A binder for this site on the SsrA-binding protein of Pelotomaculum thermopropionicum faces a mixed chemical problem. Leucines on the target's strands offer a nonpolar surface, but lysines, arginines and polar loops lie around them, and covering such groups costs them their contact with water. The binder considered here is a helical minibinder of 69 residues. All structures and binding outcomes below are computed predictions, and none comes from an assay.

Target sequence: MAVKVVTENRRARHEYHILETFEAGLALRGTEVKSLRAGKASLQDSFARVENGELLLYNMHISPYEQGNQFNHEPKRTRRLLMHKYEILRLMGKTREKGLALIPLKVYFKNGLAKIELALAKGKKIYDRREDIASRDARREIDRAIKERMRLH

Starting binder sequence: DLDDIKTKFNDLEDLLEALEDGDGDREELIEQFFDTATEAFEAMQESGASQDFYDYLEAAMEAFLEIVQ

Backbone model:
């Protein structure tokens, strides 16, 4: 079994409680496959939704292929995730619950085909972060997190 | 039917895994791959599948060629 991870969404595990994970096929154009094999992709700020019975992946960035011609791809185009209908319907039902989202955790090649590990996830709130802060000096940890957040923006 | 197409894609993926691992009769697996790919293509035409499905089939065919050569 040849699995090659291309990139991971490390921030997702900090921002969400991961409830369940699934594998989906990722439908890509030829230029996108080439860029993905070169590691030129990002899952930052990406998410999936079920729309009209289809599972769609938003905001995944795949850089243009340098040797591609005028048929190169739009880097952040919406892409289709391939999954059985019963699984898509189940995810649709689950994501109707407020606070649940579908977040890609990693993209990889399996037997030469691009795959997404997709998570059913619940967002963490600043107040809920008390569990991530040690029971020692919560005020210092909160202040550090706020300062870190302001520097990132 | 789009679900039928996904079933054919899963069959293609199982065949790619078997070919890559060397499980079973190589010539039979190659024949099954072409047959299943043809069935998927026909199902896509009958259901009016979007380009995304054709792109995925093309990726599977490219993976197949890399494995068998």
């Amino acid at each position: 079994m040849a699995v090659k991870v291309v990139t991971e969404n490390r921030r997702a595990r900090h921002e969400y409680h991961i409830l369940e994970t699934f594998e989906a096929g990722l439908a890509l154009r030829g230029t996108e496959v080439k860029s993905l094999r070169a590691g030129k992709a990002s899952l930052q700020d990406s998410f999936a939704r079920v729309e009209n019975g289809e599972l769609l992946l938003y905001n995944m960035h795949i850089s243009p292929y340098e040797q591609g011609n005028q048929f190169n791809h739009e880097p952040k185009r919406t892409r289709r995730l391939l999954m059985h209908k019963y699984e898509i319907l189940r995810l649709m039902g689950k994501t109707r619950e407020k606070g649940l989202a579908l977040i890609p955790l990693k993209v990889y090649f399996k037997n030469g085909l691009a795959k997404i590990e997709l998570a059913l996830a619940k967002g963490k709130k600043i107040y809920d972060r008390r569990e991530d802060i040690a029971s020692r000096d919560a005020r210092r940890e909160i202040d550090r997190a706020i300062k870190e957040r302001m520097r990132l923006h | 039917d789009l679900d039928d197409i996904k079933t054919k894609f899963n069959d293609l993926e199982d065949l790619l895994e078997a070919l890559e691992d060397g499980d079973g009769d190589r010539e039979e697996l190659i024949e099954q791959f072409f047959d299943t790919a043809t069935e998927a293509f026909e199902a896509m035409q009958e259901s009016g599948a979007s380009q995304d499905f054709y792109d995925y089939l093309e990726a599977a065919m490219e993976a197949f060629l890399e494995i068998v050569q």

Each trial makes replacements in the parent sequence, the best design up to that point, and is judged against it.

## Trial 1: Three positions on helix 1

Asp3His + Glu13Trp + Leu16His alters the binder's first helix. Asp3 hydrogen-bonds to the backbone of target Lys85, Glu13 pairs with target Lys115, and both Glu13 and Leu16 rest against target Leu113. For this variant, the predicted affinity declines sharply. No reliable bound arrangement emerges. Losing the salt bridge while disturbing the nonpolar contact may be responsible, but the three effects cannot be separated.

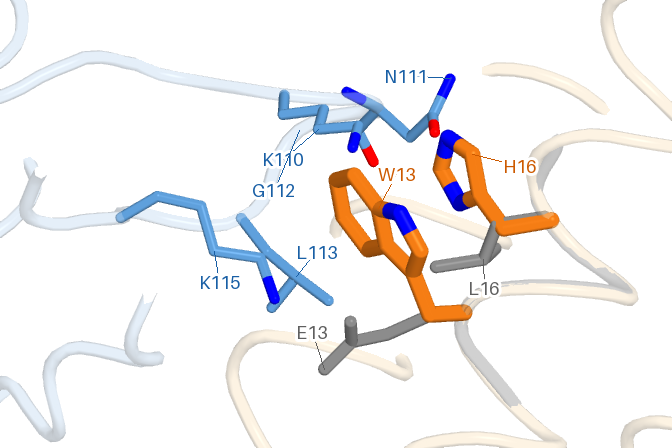
Glu13Trp + Leu16His, overlaid on the parent's pose near target Asn111, Leu113 and Lys115, with old side chains in gray, new ones in orange and target residues in blue. Here and below, any dashes link polar atoms that lie close in one sampled model; the discussion ignores those that don't recur across predictions.

## Trial 2: Two rings and an aspartate

In Asp21Leu + Phe53Ala + Tyr56Ile, the original aspartate hydrogen-bonds to the backbone of target Met1, and Phe53 lies against target Arg80 and Leu82. Tyr56 covers target Gly25, Leu26, Leu82 and Leu113 and hydrogen-bonds to Lys115. Modelled affinity after these replacements stands far below that of the parent sequence. The binder cannot be placed with confidence, plausibly because smaller side chains cannot cover the surface that the two rings span.

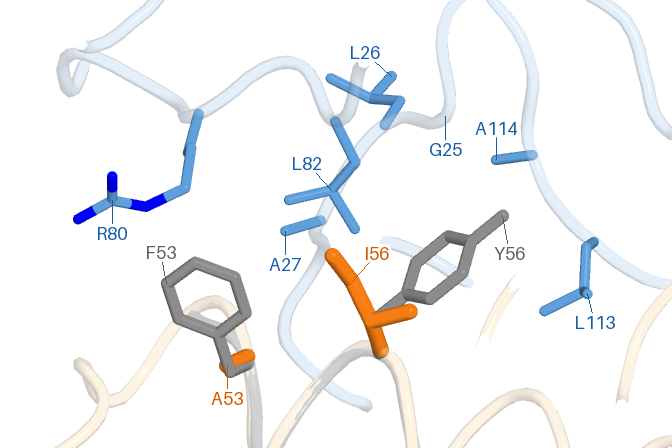
Phe53Ala + Tyr56Ile, overlaid on the parent's pose beside target Leu26, Arg80, Leu82 and Leu113.

## Trial 3: Asparagine at position 59

Ala59Asn replaces a helix 3 methyl group that only grazes target Leu113. Introducing it gives a large predicted improvement in binding, and the variant becomes the parent sequence. Asn59 hydrogen-bonds to the backbone of target Leu28, and satisfying this polar group probably helps seat the helix. Helix 1 also gains contacts: Asp3 and Thr7 with target His84, and Lys6 with target Glu54.

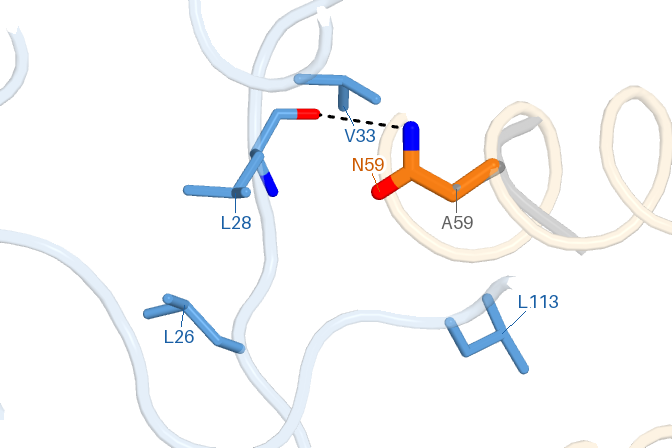
Ala59Asn beside target Leu26, Leu28, Val33 and Leu113.

## Trial 4: Two acidic side chains

Glu17Leu + Asp55Met makes two acidic positions nonpolar. Glu17 lies against target Met1 and Asn111, while Asp55 skims target Leu28 and Arg29. The pair is expected to lower affinity greatly. Met55 meets target Ala27 and Arg29, but Leu17 keeps only Asn111, and the helix 1 contacts gained in trial 3 disappear. Those losses may outweigh the added packing.

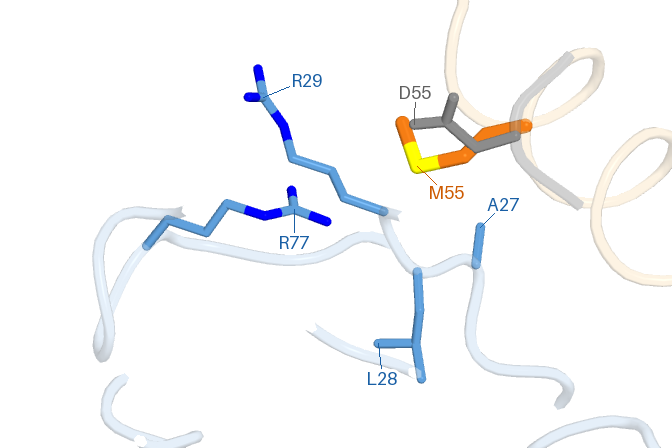
Asp55Met beside target Ala27, Leu28 and Arg29.

## Trial 5: Leucine at position 67

Ile67Leu changes the branching of a residue near the binder's C-terminus that brushes target Asn111. For this variant, predicted affinity holds steady, and the parent sequence is retained. Leu67 has no lasting target contact, as suits a peripheral position. The salt bridge from Lys6 to target Glu54 disappears without evident cost.

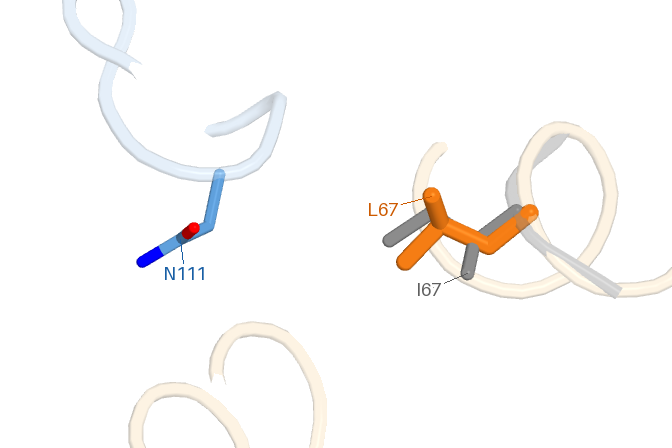
Ile67Leu near target Asn111.

## Trial 6: Positions 29 and 52

Leu29Asn + Asp52Ala alters a helix 2 leucine away from the interface and a helix 3 aspartate that forms a salt bridge with target Arg80. Computed affinity afterwards stands below that of the parent sequence. Ala52 still touches Arg80 but cannot pair with its charge, and helix 1 loses several polar contacts. The missing charge may matter, or Asn29 may unsettle the binder's own fold.

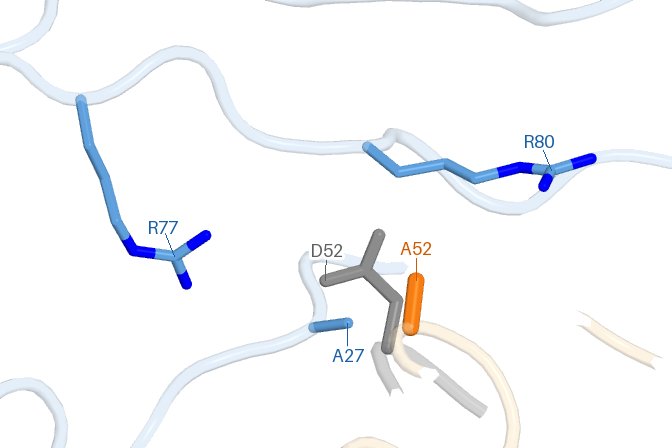
Asp52Ala beside target Ala27, Arg77 and Arg80.

## Trial 7: Leucine at position 59

Asn59Leu exchanges the amide bonded to the backbone of target Leu28 for a hydrocarbon of similar size. Introducing it brings a steep decline in predicted binding, with no dependable model of the complex. This particular parent sequence apparently relies on the hydrogen bond to hold its position.

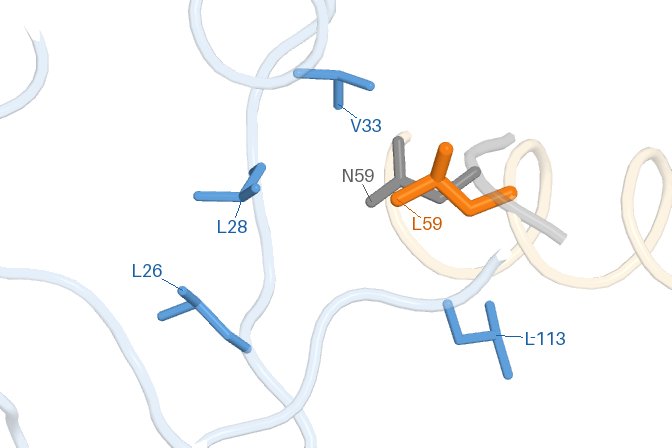
Asn59Leu near target Leu26, Leu28, Val33 and Leu113.

## Trial 8: Carboxylate reach

Asp3Glu + Glu20Asp lengthens one acidic side chain and shortens another. Asp3 contacts target His84 and Lys85, whereas Glu20 only skirts target Met1, Ala2 and Asn111. The pair is expected to raise affinity, and both replacements are carried forward. Glu3 keeps the backbone bond to Lys85 and adds a hydrogen bond to His84, while binder Thr7 loses its own. Since Asp20 remains marginal, the longer reach of Glu3 is a plausible explanation, though it is not tested alone.

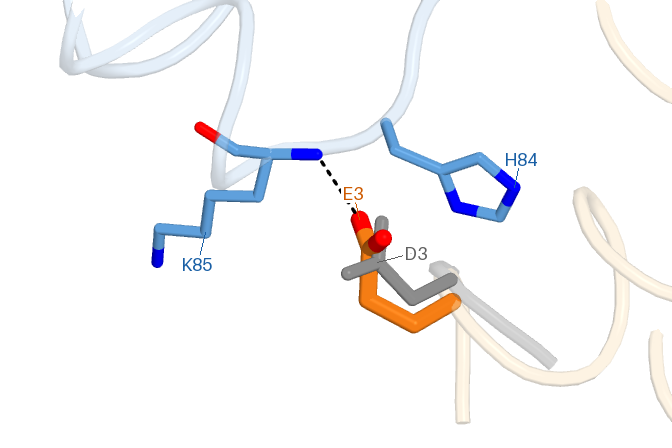
Asp3Glu beside target His84 and Lys85.

## Trial 9: Along helix 1

Lys6Met + Asn10Asp + Asp20Gln follows. Lys6 lies against target Met83 and His84 and bonds to the Met83 backbone, Asn10 hydrogen-bonds to His84, and Asp20 grazes target Ala2 and Asn111. For this variant, predicted affinity improves, and it becomes the parent sequence.

Met6 gives up the backbone bond but extends its packing to target Leu82. Asp10 both bonds to and rests against His84, and Gln20 settles onto Ala2 and Asn111. Binder Leu16 loosens from target Leu113, and Asp52 loses its salt bridge. Broader packing and one less lysine facing a basic surface may together explain the gain.

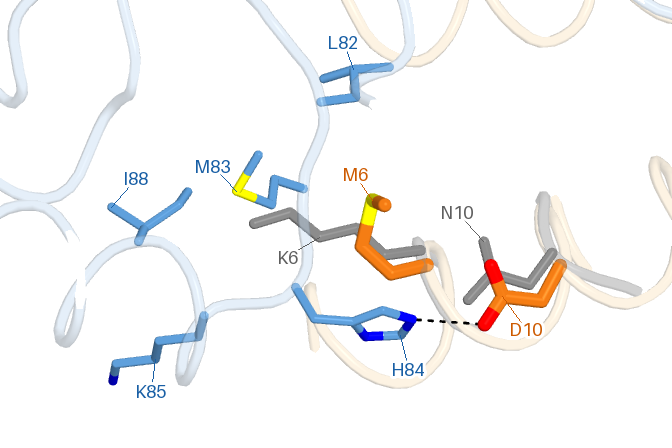
Lys6Met + Asn10Asp beside target Leu82, Met83 and His84.

## Trial 10: Positions 11 and 53

Asp11Glu + Phe53Tyr lengthens an aspartate with no stable target contact and adds a hydroxyl to the ring against target Arg80 and Leu82. Modelled affinity stands level with that of the parent sequence, which is kept. Glu11 stays off the interface and Tyr53 has the same partners, suggesting that either ring serves. The Asp52 salt bridge returns without clear benefit.

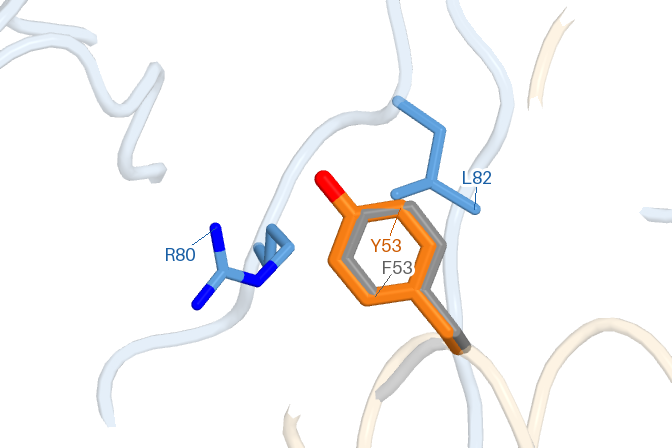
Phe53Tyr beside target Arg80 and Leu82.

## Trial 11: Positions 10 and 67

Asp10Thr + Ile67Leu replaces a hydrogen-bond partner of target His84 and the isoleucine at the edge of target Asn111. Introducing the pair produces no appreciable shift in predicted binding, and neither is adopted. Thr10 still bonds to His84 and Leu67 stays peripheral, so position 10 seems not to need a negative charge.

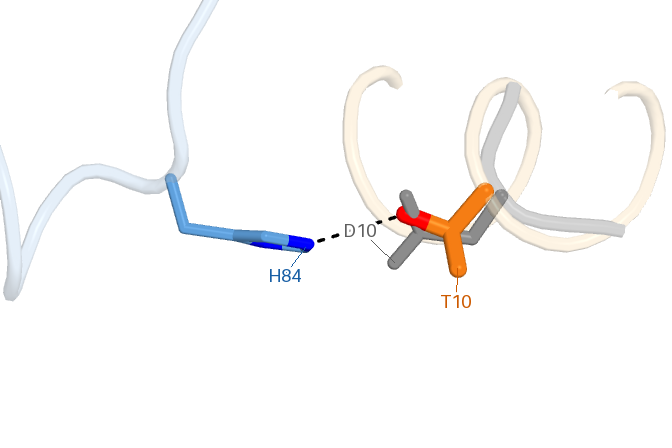
Asp10Thr beside target His84.

## Trial 12: Positions 3, 17 and 56

Glu3Trp + Glu17Ile + Tyr56Gln affects both contacting helices. Glu3 bonds to target His84 and Lys85, Glu17 touches target Met1, and Tyr56 spans the target's strand leucines. Together the replacements are expected to lower affinity severely. The bound geometry is too uncertain to assign contacts, although losing both the ring and the Glu3 hydrogen bonds is a reasonable explanation.

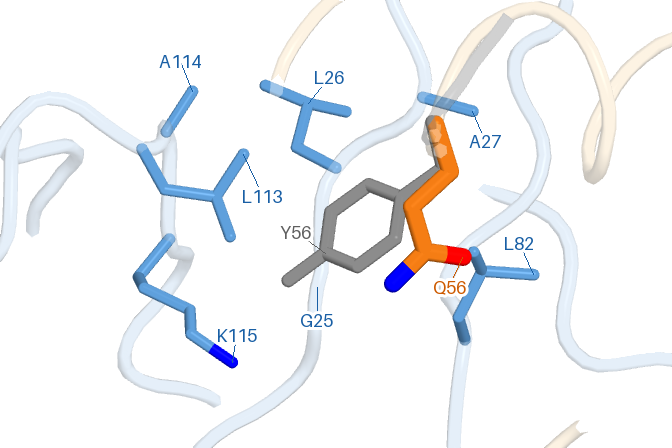
Tyr56Gln, overlaid on the parent's pose beside target Leu26, Leu82, Leu113 and Lys115.

## Trial 13: Neutral polar side chains

Glu3Thr + Thr7Gln + Ala63Ser replaces the glutamate bonded to target His84 and Lys85, a threonine brushing His84, and an alanine against target Gly112. For this variant, computed affinity declines. Thr3 scarcely reaches Lys85, Gln7 remains marginal, and Ser63 adds a hydrogen bond to the backbone of target Asn111, which binder Gln20 no longer lies against. The new bond probably fails to offset those lost at position 3.

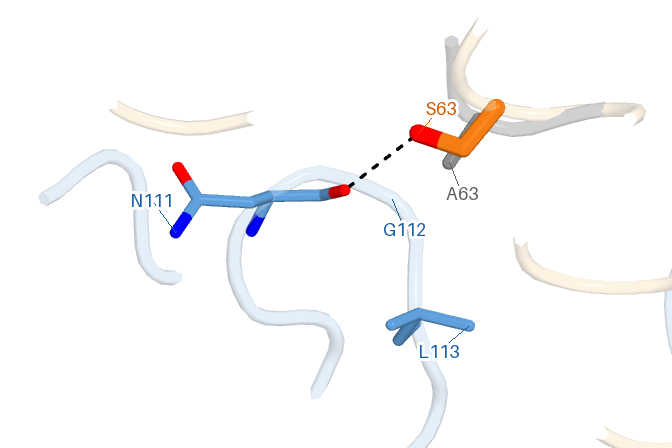
Ala63Ser beside target Asn111, Gly112 and Leu113.

## Trial 14: Positions 13, 16 and 52

Glu13Ile + Leu16Ala + Asp52Glu removes the glutamate that meets target Leu113 and Lys115, trims a leucine lightly touching target Asn111 and Leu113, and lengthens the aspartate against target Arg80. Predicted affinity then stands far below that of the parent sequence, and no trustworthy complex is obtained. As in trial 1, loss of the Glu13 salt bridge is a candidate cause, but Leu16 also changes both times.

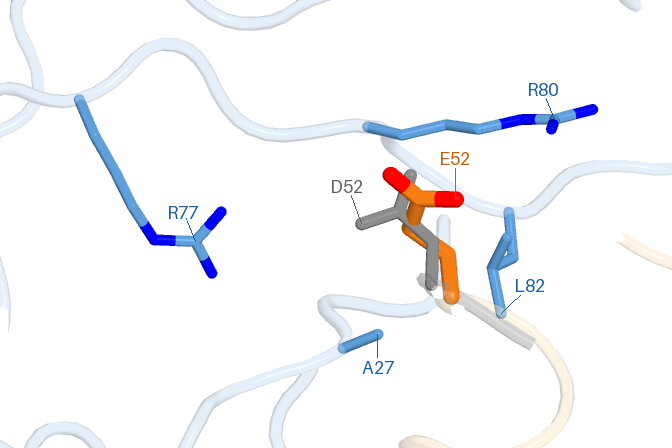
Asp52Glu near target Ala27, Arg77, Arg80 and Leu82.

## Trial 15: Position 59 again

Asn59Leu again removes the hydrogen bond to the backbone of target Leu28, now in the parent sequence from trial 9. Introducing it gives no real shift in predicted binding, and Asn59 is retained. Leu59 nestles against target Val33, Leu113 and Ala114. The contrast with trial 7 suggests that the revised helix 1 holds the binder well enough for nonpolar packing to substitute for the bond. The effect of a replacement can thus depend on distant residues.

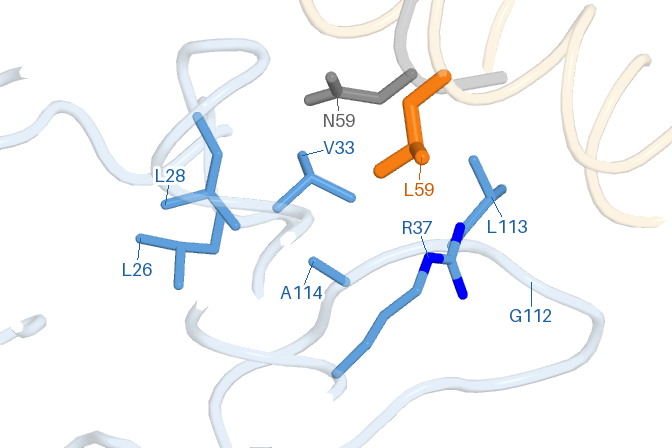
Asn59Leu beside target Leu28, Val33, Leu113 and Ala114.

## Trial 16: Positions 10, 56 and 59

Asp10Asn + Tyr56Asn + Asn59Arg alters the residues that meet, respectively, the target's His84, strand leucines and Leu28 backbone. The combination is expected to lower affinity greatly, and the binder's placement is unresolved. Since earlier parent sequences accommodate Asn10, suspicion falls on the missing ring or on a bulky cation entering a basic neighbourhood.

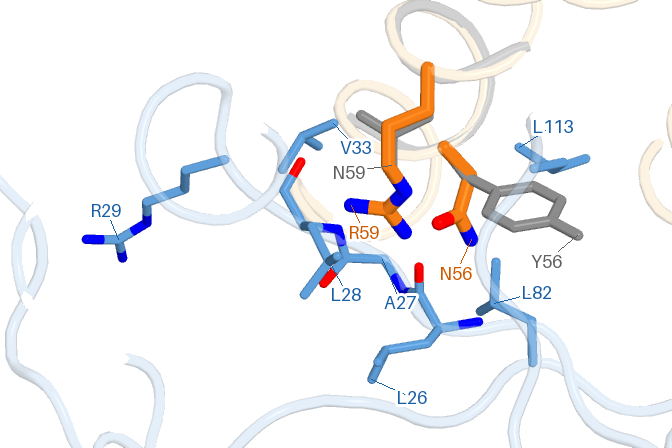
Tyr56Asn + Asn59Arg, overlaid on the parent's pose near target Leu28, Arg29, Leu82 and Leu113.

## Trial 17: Tyrosine at position 55

Asp55Tyr places a ring where aspartate only skims target Ala27, Leu28 and Arg29. For this variant, modelled affinity holds steady, and the parent sequence stays. Tyr55 lies against Leu28 and Arg29, but added contact at this rim appears to contribute little.

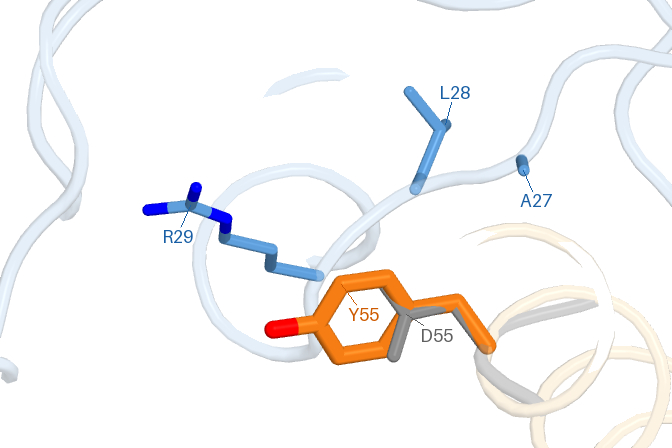
Asp55Tyr beside target Ala27, Leu28 and Arg29.

## Trial 18: Phenylalanine at position 56

Tyr56Phe removes the hydroxyl that bonds to target Lys115 from the ring covering target Gly25, Leu26, Ala27, Leu82 and Leu113. Predicted affinity stands level with that of the parent sequence, which is retained. Phe56 preserves the packing without the hydrogen bond, implying that the ring matters more than its hydroxyl.

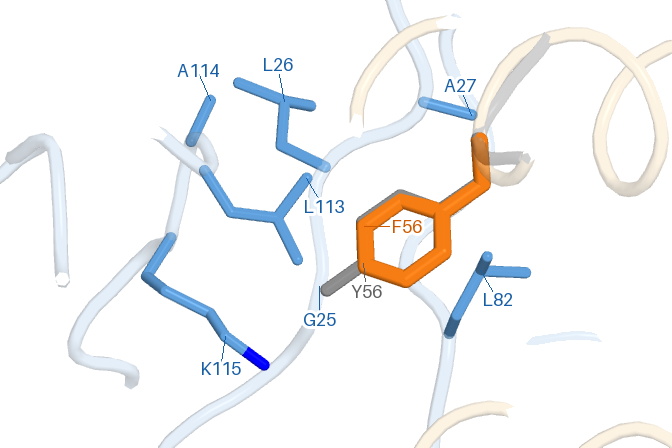
Tyr56Phe beside target Leu26, Leu82, Leu113 and Lys115.

## The resulting design

The best design overall is that of trial 9, which differs from the start by Asp3Glu + Lys6Met + Asn10Asp + Glu20Gln + Ala59Asn. Its predicted binding is far better than that of the start, and its interface is modelled with confidence.

Final binder sequence: DLEDIMTKFDDLEDLLEALQDGDGDREELIEQFFDTATEAFEAMQESGASQDFYDYLENAMEAFLEIVQ

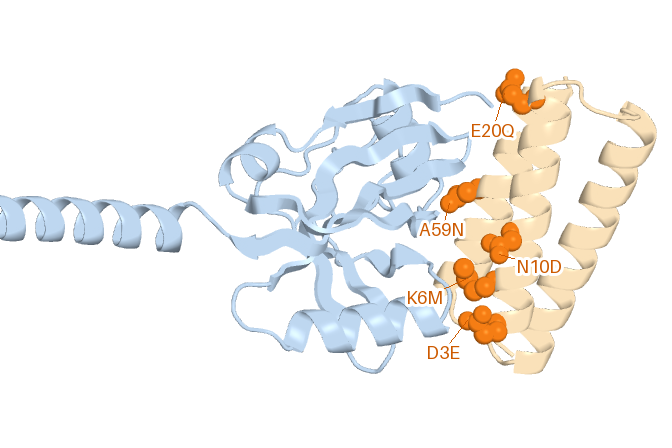
The final complex, with the target in pale blue, the binder in pale orange and side chains that differ from the start as orange spheres.

The predictions favor a nonpolar centre, with binder Phe9, Phe53, Tyr56 and Ala60 covering the surface around target Leu26, Leu82 and Leu113. Phenylalanine or tyrosine serves at binder positions 53 and 56. Every variant lacking a ring at 56 fares far worse, although each carries other replacements too. At position 59, asparagine bonded to the target backbone gives the clearest predicted gain, while leucine matches it only with the revised helix 1.

Around this centre, the predictions favor glutamate at binder position 3, methionine at 6 and a hydrogen-bonding residue at 10, all addressing the target stretch from Leu82 to Lys85, together with glutamine at 20. On the evidence of combined replacements, they also favor keeping binder Glu13 opposite target Lys115, along with binder Leu16, Glu17 and Asp52. Positions 11, 55 and 67 allow some latitude. The changes to avoid are removing the central rings, putting threonine or an aromatic residue at position 3, and exchanging the interfacial carboxylates of helix 1 for nonpolar side chains.